# Antibody substitutions at the surface of a LytTR-type domain protein

The target was an HTH LytTR-type domain-containing protein from Spirosomataceae.

Target sequence: MKTLNKEQLIHVGARKLIPPNDILMLKADVNYTEVFLMDGSKILSSTTIGTIEKRLDGFDFFRVNRSTVVNLKFLDKCSIFSQKSLISVSVNQGQKKLKIAVSRRRQANLSEFLQNKLFVL

Starting antibody Fv, numbered sequentially along each chain: VH: EVQLVESGPALVKPTQTLTLTCSFSGFSVSTGRIPLSWIRQPPGKALEWLALIASYGSLKYITYSSSLKTRLTISKDTSKSQVVLTMTNMDPVDTATYYCARTLRVKGQKGLYFALWGRGTLVTVSS VL: QPVLTQPPSASGTPGQRVTISCSGSSSNIGSYPVSWYQQVPGTAPKLLIYGNSKRASGVPDRFSGSKSATSASLAISGLQSEDEADYYCAAYDGSDFDQMVFGGGTKLTVL

Every structure and every effect on binding described here was predicted by computation, not measured.

## Heavy CDR3 and CDR1

The first variant, heavy K107V, was less likely to bind, by the model, than the starting design, which served as the reference until a variant surpassed it. Heavy Lys107, in CDR3, had no steady contact with the target, yet with valine there the antibody could not be placed with confidence. The contacts did not explain this loss, and lysine stayed.

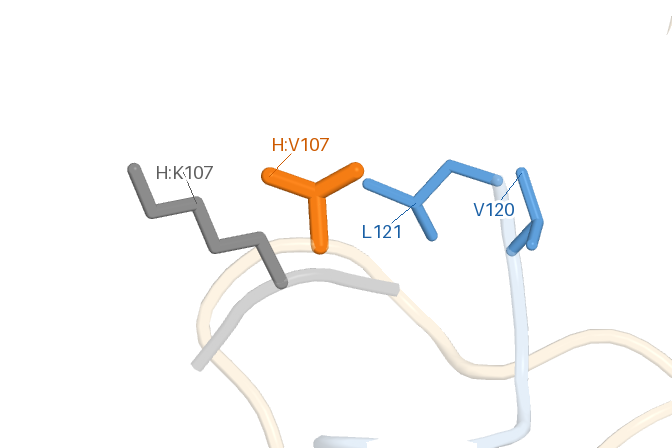
Heavy K107V near target Val120 and Leu121, with the old side chain in gray, the new one in orange and target residues in blue. These views use one predicted model apiece and draw its polar contacts as dashes; the discussion ignores those that don't recur across predictions.

Heavy P35A raised the predicted likelihood of binding and became the reference. Both proline and alanine at this CDR1 position rested against target Phe119, but the pose shifted. Heavy Tyr56 reached target Lys117, while heavy Tyr61 gained target Ile80 and Leu118 and gave up Ser111, Leu114 and a hydrogen bond to Gln115. The smaller, less constrained alanine may have let the antibody settle differently around target Phe119.

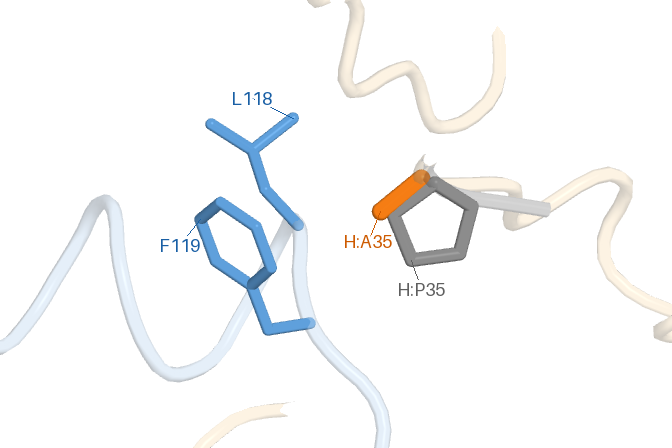
Heavy P35A beside target Leu118 and Phe119.

## Heavy CDR2 and the two CDR3 loops

With heavy L59V+G111N, the model found binding about as likely as for the reference. Heavy Leu59, in CDR2, had lain against target Leu72, Leu114, Lys117 and Leu118. The shorter valine kept the last two and met target Asp60, which suggested that a smaller nonpolar side chain could serve on this largely hydrophobic patch. Heavy residue 111, in CDR3, only grazed target Phe81 as either glycine or asparagine. Heavy Arg105 also lost its backbone hydrogen bond with target Val120. Neither substitution was kept.

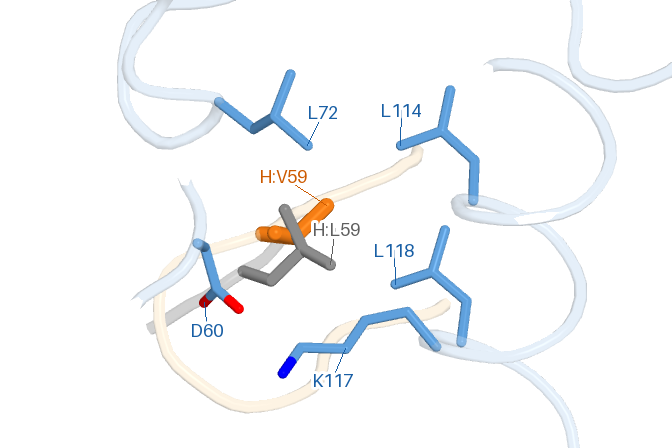
Heavy L59V among target Asp60, Leu72, Leu114, Lys117 and Leu118.

Light G94I+F97W, both in CDR3, made binding far less likely in the model and was discarded. In the reference, the backbone of light Gly94 formed a hydrogen bond to target Lys84, and light Phe97 leaned on target Lys77. The variant yielded no reliable pose. Both substitutions added bulk, and isoleucine also restricts a backbone much more than glycine does, so either could have disturbed the loop.

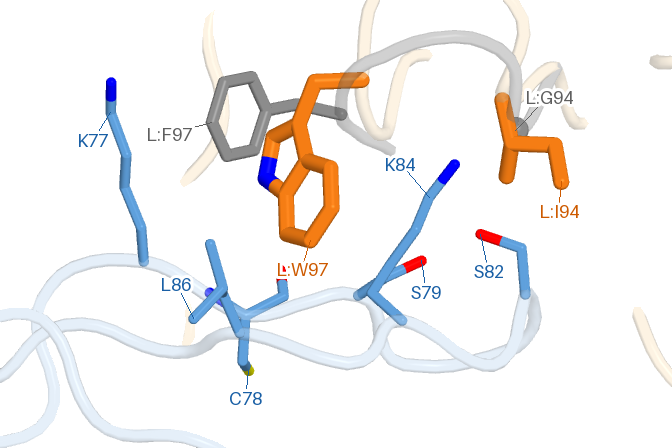
Light G94I+F97W with nearby target residues, including Lys77, Ser82 and Lys84.

The variant carrying heavy L104I was computed to be less likely to bind, so leucine remained. Heavy Leu104, in CDR3, had sat against target Val120, which isoleucine only brushed. The pose moved, and despite some new contacts, heavy Arg33, Tyr56 and Tyr61 parted from target Val120, Lys117 and Ile80, respectively. Leucine and isoleucine are equal in size but branch at different carbons, so shape probably mattered here.

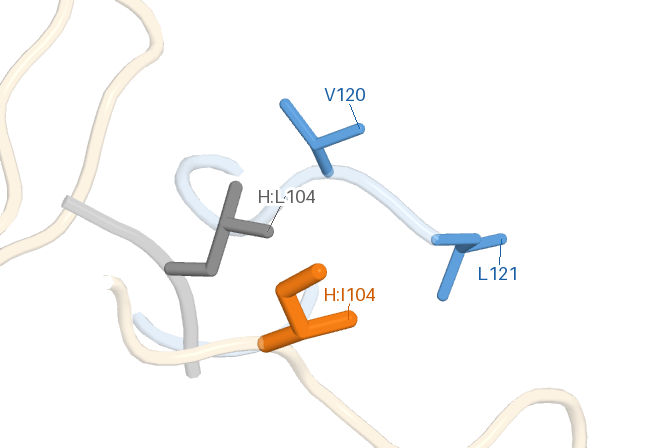
Heavy L104I next to target Val120 and Leu121.

Light G94T lowered the modelled chance of binding and was set aside. The backbone hydrogen bond to target Lys84 disappeared, and threonine found no lasting partner. In the shifted pose, light Phe97 gained target Ser82, but heavy Tyr56 and Leu59 both left target Lys117. This variant isolated light position 94 and suggested that the loop needed glycine's small size or flexibility, which would also fit the earlier result with isoleucine.

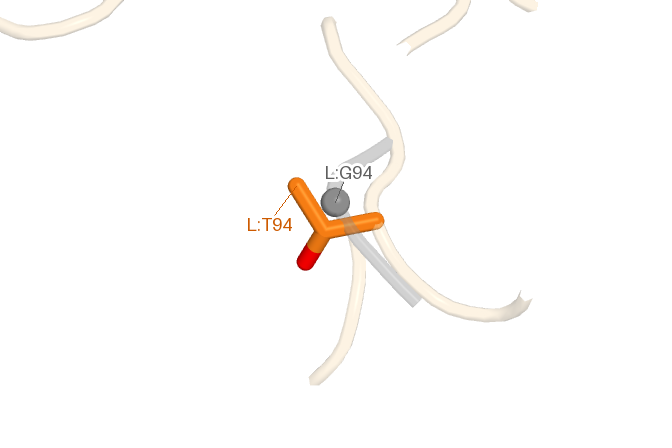
Light G94T, with no target residue near enough to be drawn.

Heavy Y61L left the predicted likelihood of binding essentially unchanged, and the reference stood. Heavy Tyr61, in CDR2, had touched target Cys78, Ile80 and Leu118, and leucine retained the latter two. Nonpolar contact with this patch seemed to be enough, even without an aromatic ring or a hydroxyl group.

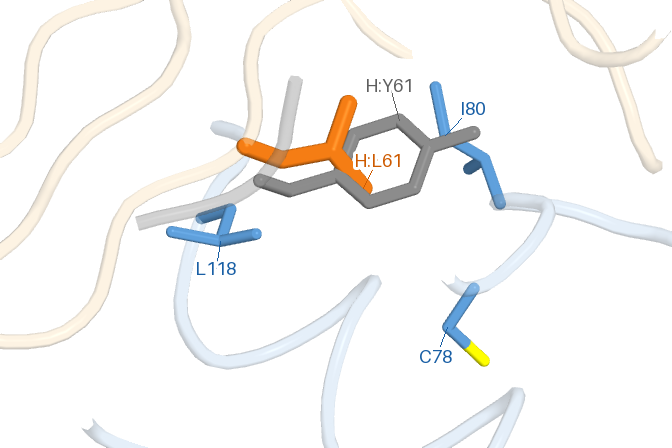
Heavy Y61L with target Cys78, Ile80 and Leu118.

Heavy S58D+Y61F was neither more nor less likely to bind, by the model, and was not carried forward. Heavy Ser58 already touched target Lys73, and aspartate added a salt bridge to it. Phenylalanine at heavy position 61 kept only target Ile80. The salt bridge may have earned little, as is common when charges must give up water to pair, or the two substitutions may have offset each other.

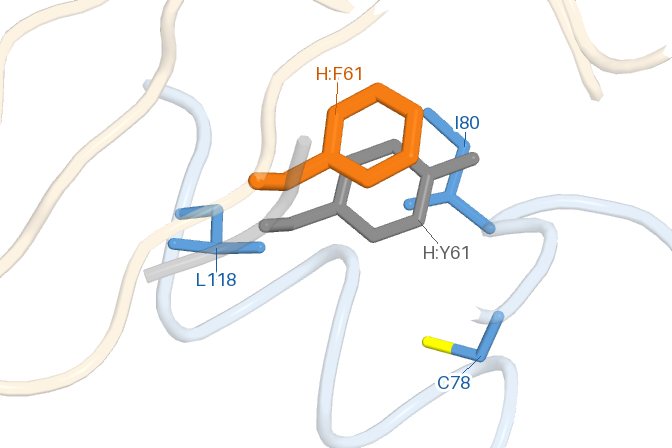
Heavy Y61F alongside target Cys78, Ile80 and Leu118.

Combining heavy L59D + light Y32N sharply reduced the computed likelihood of binding, and the pair was dropped. The new aspartate formed a salt bridge with target Lys117, but it lost leucine's contacts with target Leu72, Leu114 and Leu118 and lay close to the like charge of target Asp60. In light CDR1, Tyr32 had skimmed target Phe81 and Ser82, whereas asparagine made no stable contact. Contacts with target Lys73 and Lys77 were lost elsewhere. Charge repulsion and lost hydrophobic contact were plausible causes, although the light substitution could have contributed.

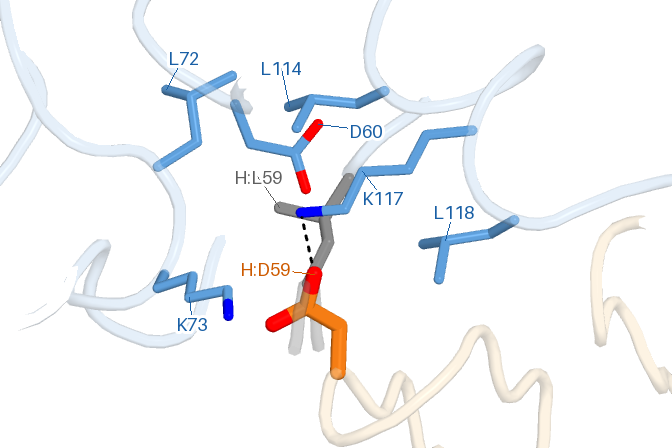
Heavy L59D amid target Asp60, Leu72, Leu114, Lys117 and Leu118.

Light D96Y, in CDR3, left the antibody less likely to bind, by the model, and was not retained. Aspartate had been in marginal contact with target Lys84, and tyrosine made equally faint contact with target Ser82 and Gln83. As the pose shifted, heavy Tyr61 regained target Leu114 and Gln115, but heavy Arg33 lost target Leu118 and Val120. A peripheral substitution thus appeared able to rearrange the other chain's contacts, perhaps through added bulk or a lost attraction to the lysine.

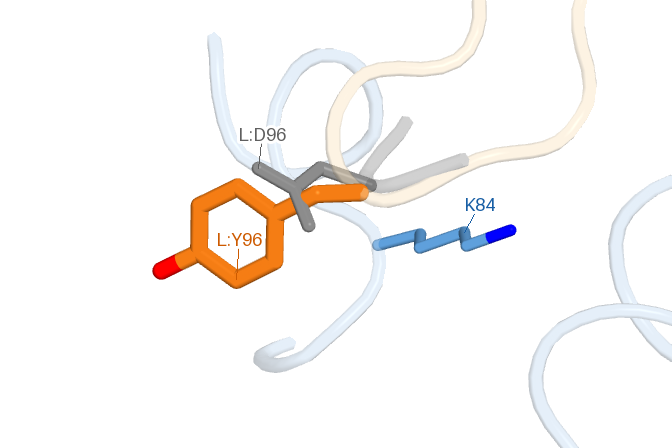
Light D96Y near target Lys84.

For heavy Y61W, the predicted chance of binding stayed level with the reference, which kept its tyrosine. Tryptophan held on to target Ile80 and Leu118, added Phe119 and formed a hydrogen bond to the backbone of Cys78. Meanwhile, light Tyr92 lost its hydrogen bond to target Ser79. Together with leucine and phenylalanine, this result suggested a position that accepted various large hydrophobic side chains without rewarding extra contact.

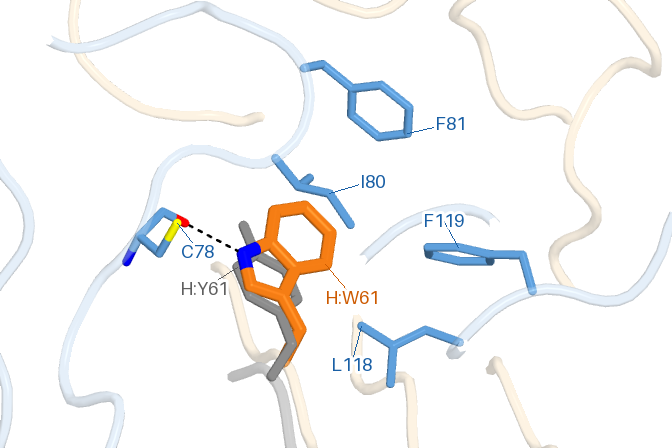
Heavy Y61W with target Cys78, Ile80, Phe81, Leu118 and Phe119.

The model made heavy R105Q + light G94K far less likely to bind, and neither substitution survived. Heavy Arg105, in CDR3, had formed hydrogen bonds to target Gln115 and Asn116, lain along Phe119 and Leu121, and paired backbone to backbone with Val120. No dependable pose emerged for the variant. The shorter, neutral glutamine may have been unable to maintain that network, but replacing light Gly94 had already been unfavorable alone, so the loss could not be assigned to the arginine.

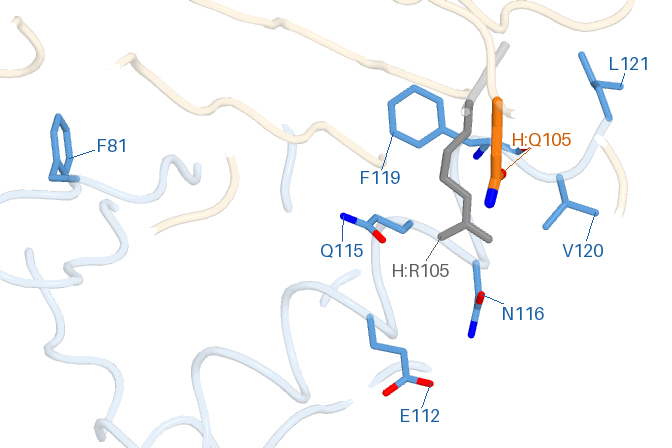
Heavy R105Q with surrounding target residues, including Glu112, Gln115, Asn116 and Phe119.

With heavy L59K + light F97Q, binding became much less likely in the prediction, and the reference was unchanged. The antibody could no longer be positioned reliably. Lysine put a charge where heavy Leu59 had met the target's leucine patch and Lys117, while glutamine removed the ring that had rested on target Lys77. Both charged replacements at heavy position 59 had now accompanied large losses, consistent with a nonpolar preference, though neither was tested alone.

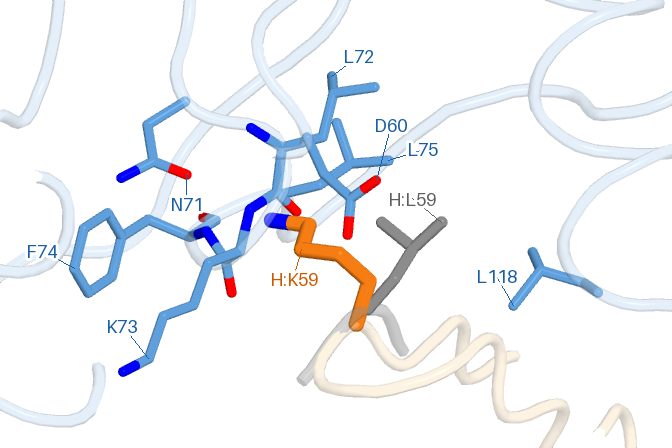
Heavy L59K in the vicinity of target Asp60, Leu72, Lys73 and Leu118.

## Around target Phe81 and the C-terminal residues

Heavy L112D was far less likely to bind, by the model, and was rejected. Heavy Leu112, in CDR3, had contacted the rings of both target Phe81 and Phe119, and with aspartate there was no trustworthy pose. Burying a carboxylate against nonpolar rings costs hydration and offers no compensating charge, which probably explained the size of the effect from a single substitution.

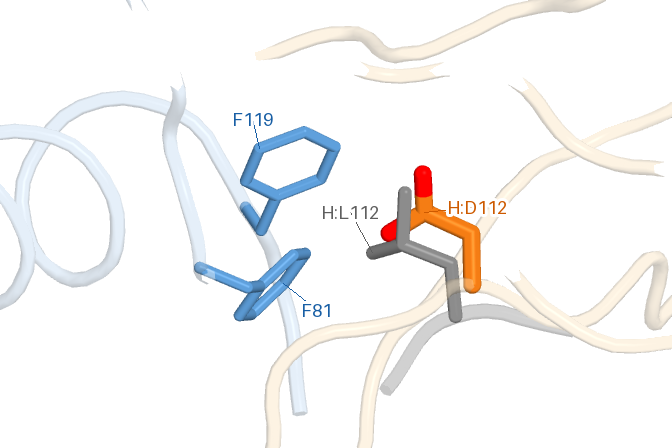
Heavy L112D beside target Phe81 and Phe119.

Heavy V106F decreased the modelled likelihood of binding, so valine was kept. This CDR3 valine had only just reached target Leu121, and the larger phenylalanine made no consistent contact at all. In the altered pose, heavy Leu104 picked up target Leu121, but heavy Arg105 lost that residue and its backbone bond with target Val120, and heavy Arg33 also left Val120. The ring may have unsettled the loop's fit along the target's tail.

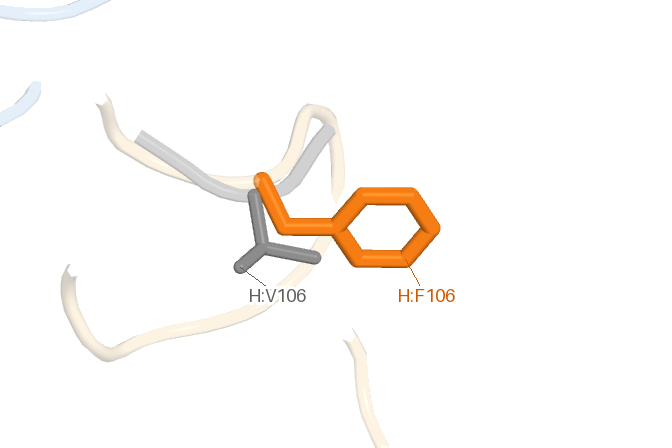
Heavy V106F, with no target residue within drawing distance.

Heavy T103L + light Y92L was more likely to bind, by the model, and became the reference. In heavy CDR3, Thr103 had grazed target Phe119, while leucine had no regular contact. In light CDR3, Leu92 preserved tyrosine's contact with target Phe81 but lacked its hydrogen bond to Ser79. Light Asp98 also gave up a hydrogen bond to target Ser79, and instead lay against Phe81 and bonded to its backbone. The smaller light residue may have made room for this rearrangement, or the heavy leucine may have helped shape its own loop. No variant separated the two.

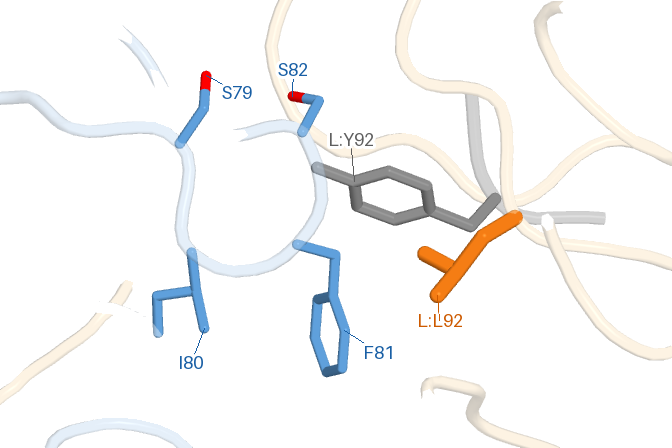
Light Y92L with target Ser79, Ile80, Phe81 and Ser82.

## The interface as a whole

The best design carried heavy P35A+T103L and light Y92L. By the model, it was far more likely to bind than the starting antibody, although its interface was predicted with only moderate confidence.

Its sequence: VH: EVQLVESGPALVKPTQTLTLTCSFSGFSVSTGRIALSWIRQPPGKALEWLALIASYGSLKYITYSSSLKTRLTISKDTSKSQVVLTMTNMDPVDTATYYCARLLRVKGQKGLYFALWGRGTLVTVSS VL: QPVLTQPPSASGTPGQRVTISCSGSSSNIGSYPVSWYQQVPGTAPKLLIYGNSKRASGVPDRFSGSKSATSASLAISGLQSEDEADYYCAALDGSDFDQMVFGGGTKLTVL

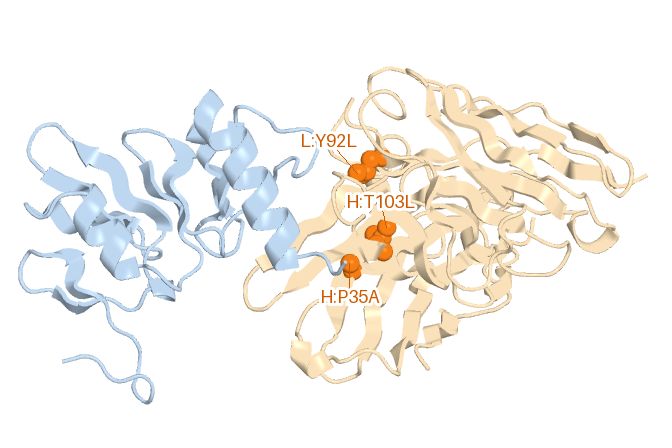
The whole complex, with the target in pale blue, the antibody in pale orange and side chains that differ from the start as orange spheres.

The predictions favored nonpolar cover for target Phe81 and Phe119. Heavy Leu112 touched both rings, alanine was preferred to proline at heavy position 35 beside Phe119, and light Leu92, favored jointly with heavy Leu103, met Phe81. On neighboring patches, heavy position 59 accommodated leucine or valine, heavy position 61 accepted leucine or any aromatic residue tried, and heavy position 104 preferred leucine to isoleucine.

Polar contacts surrounded this core. In the best design, heavy Arg105 formed a salt bridge with target Glu112 and hydrogen bonds with Gln115, Asn116 and Val120, while light Asp98 bonded to the target backbone from Ile80 to Ser82. Both looked worth preserving, though neither was tested in isolation.

The predictions argued against aspartate at heavy position 112 and, less directly, against either charge at heavy position 59. They also favored keeping light Gly94 and treating the edge of the interface with care, since substitutions at heavy Val106, heavy Lys107 and light Asp96 all lowered the computed likelihood of binding despite little direct contact with the target.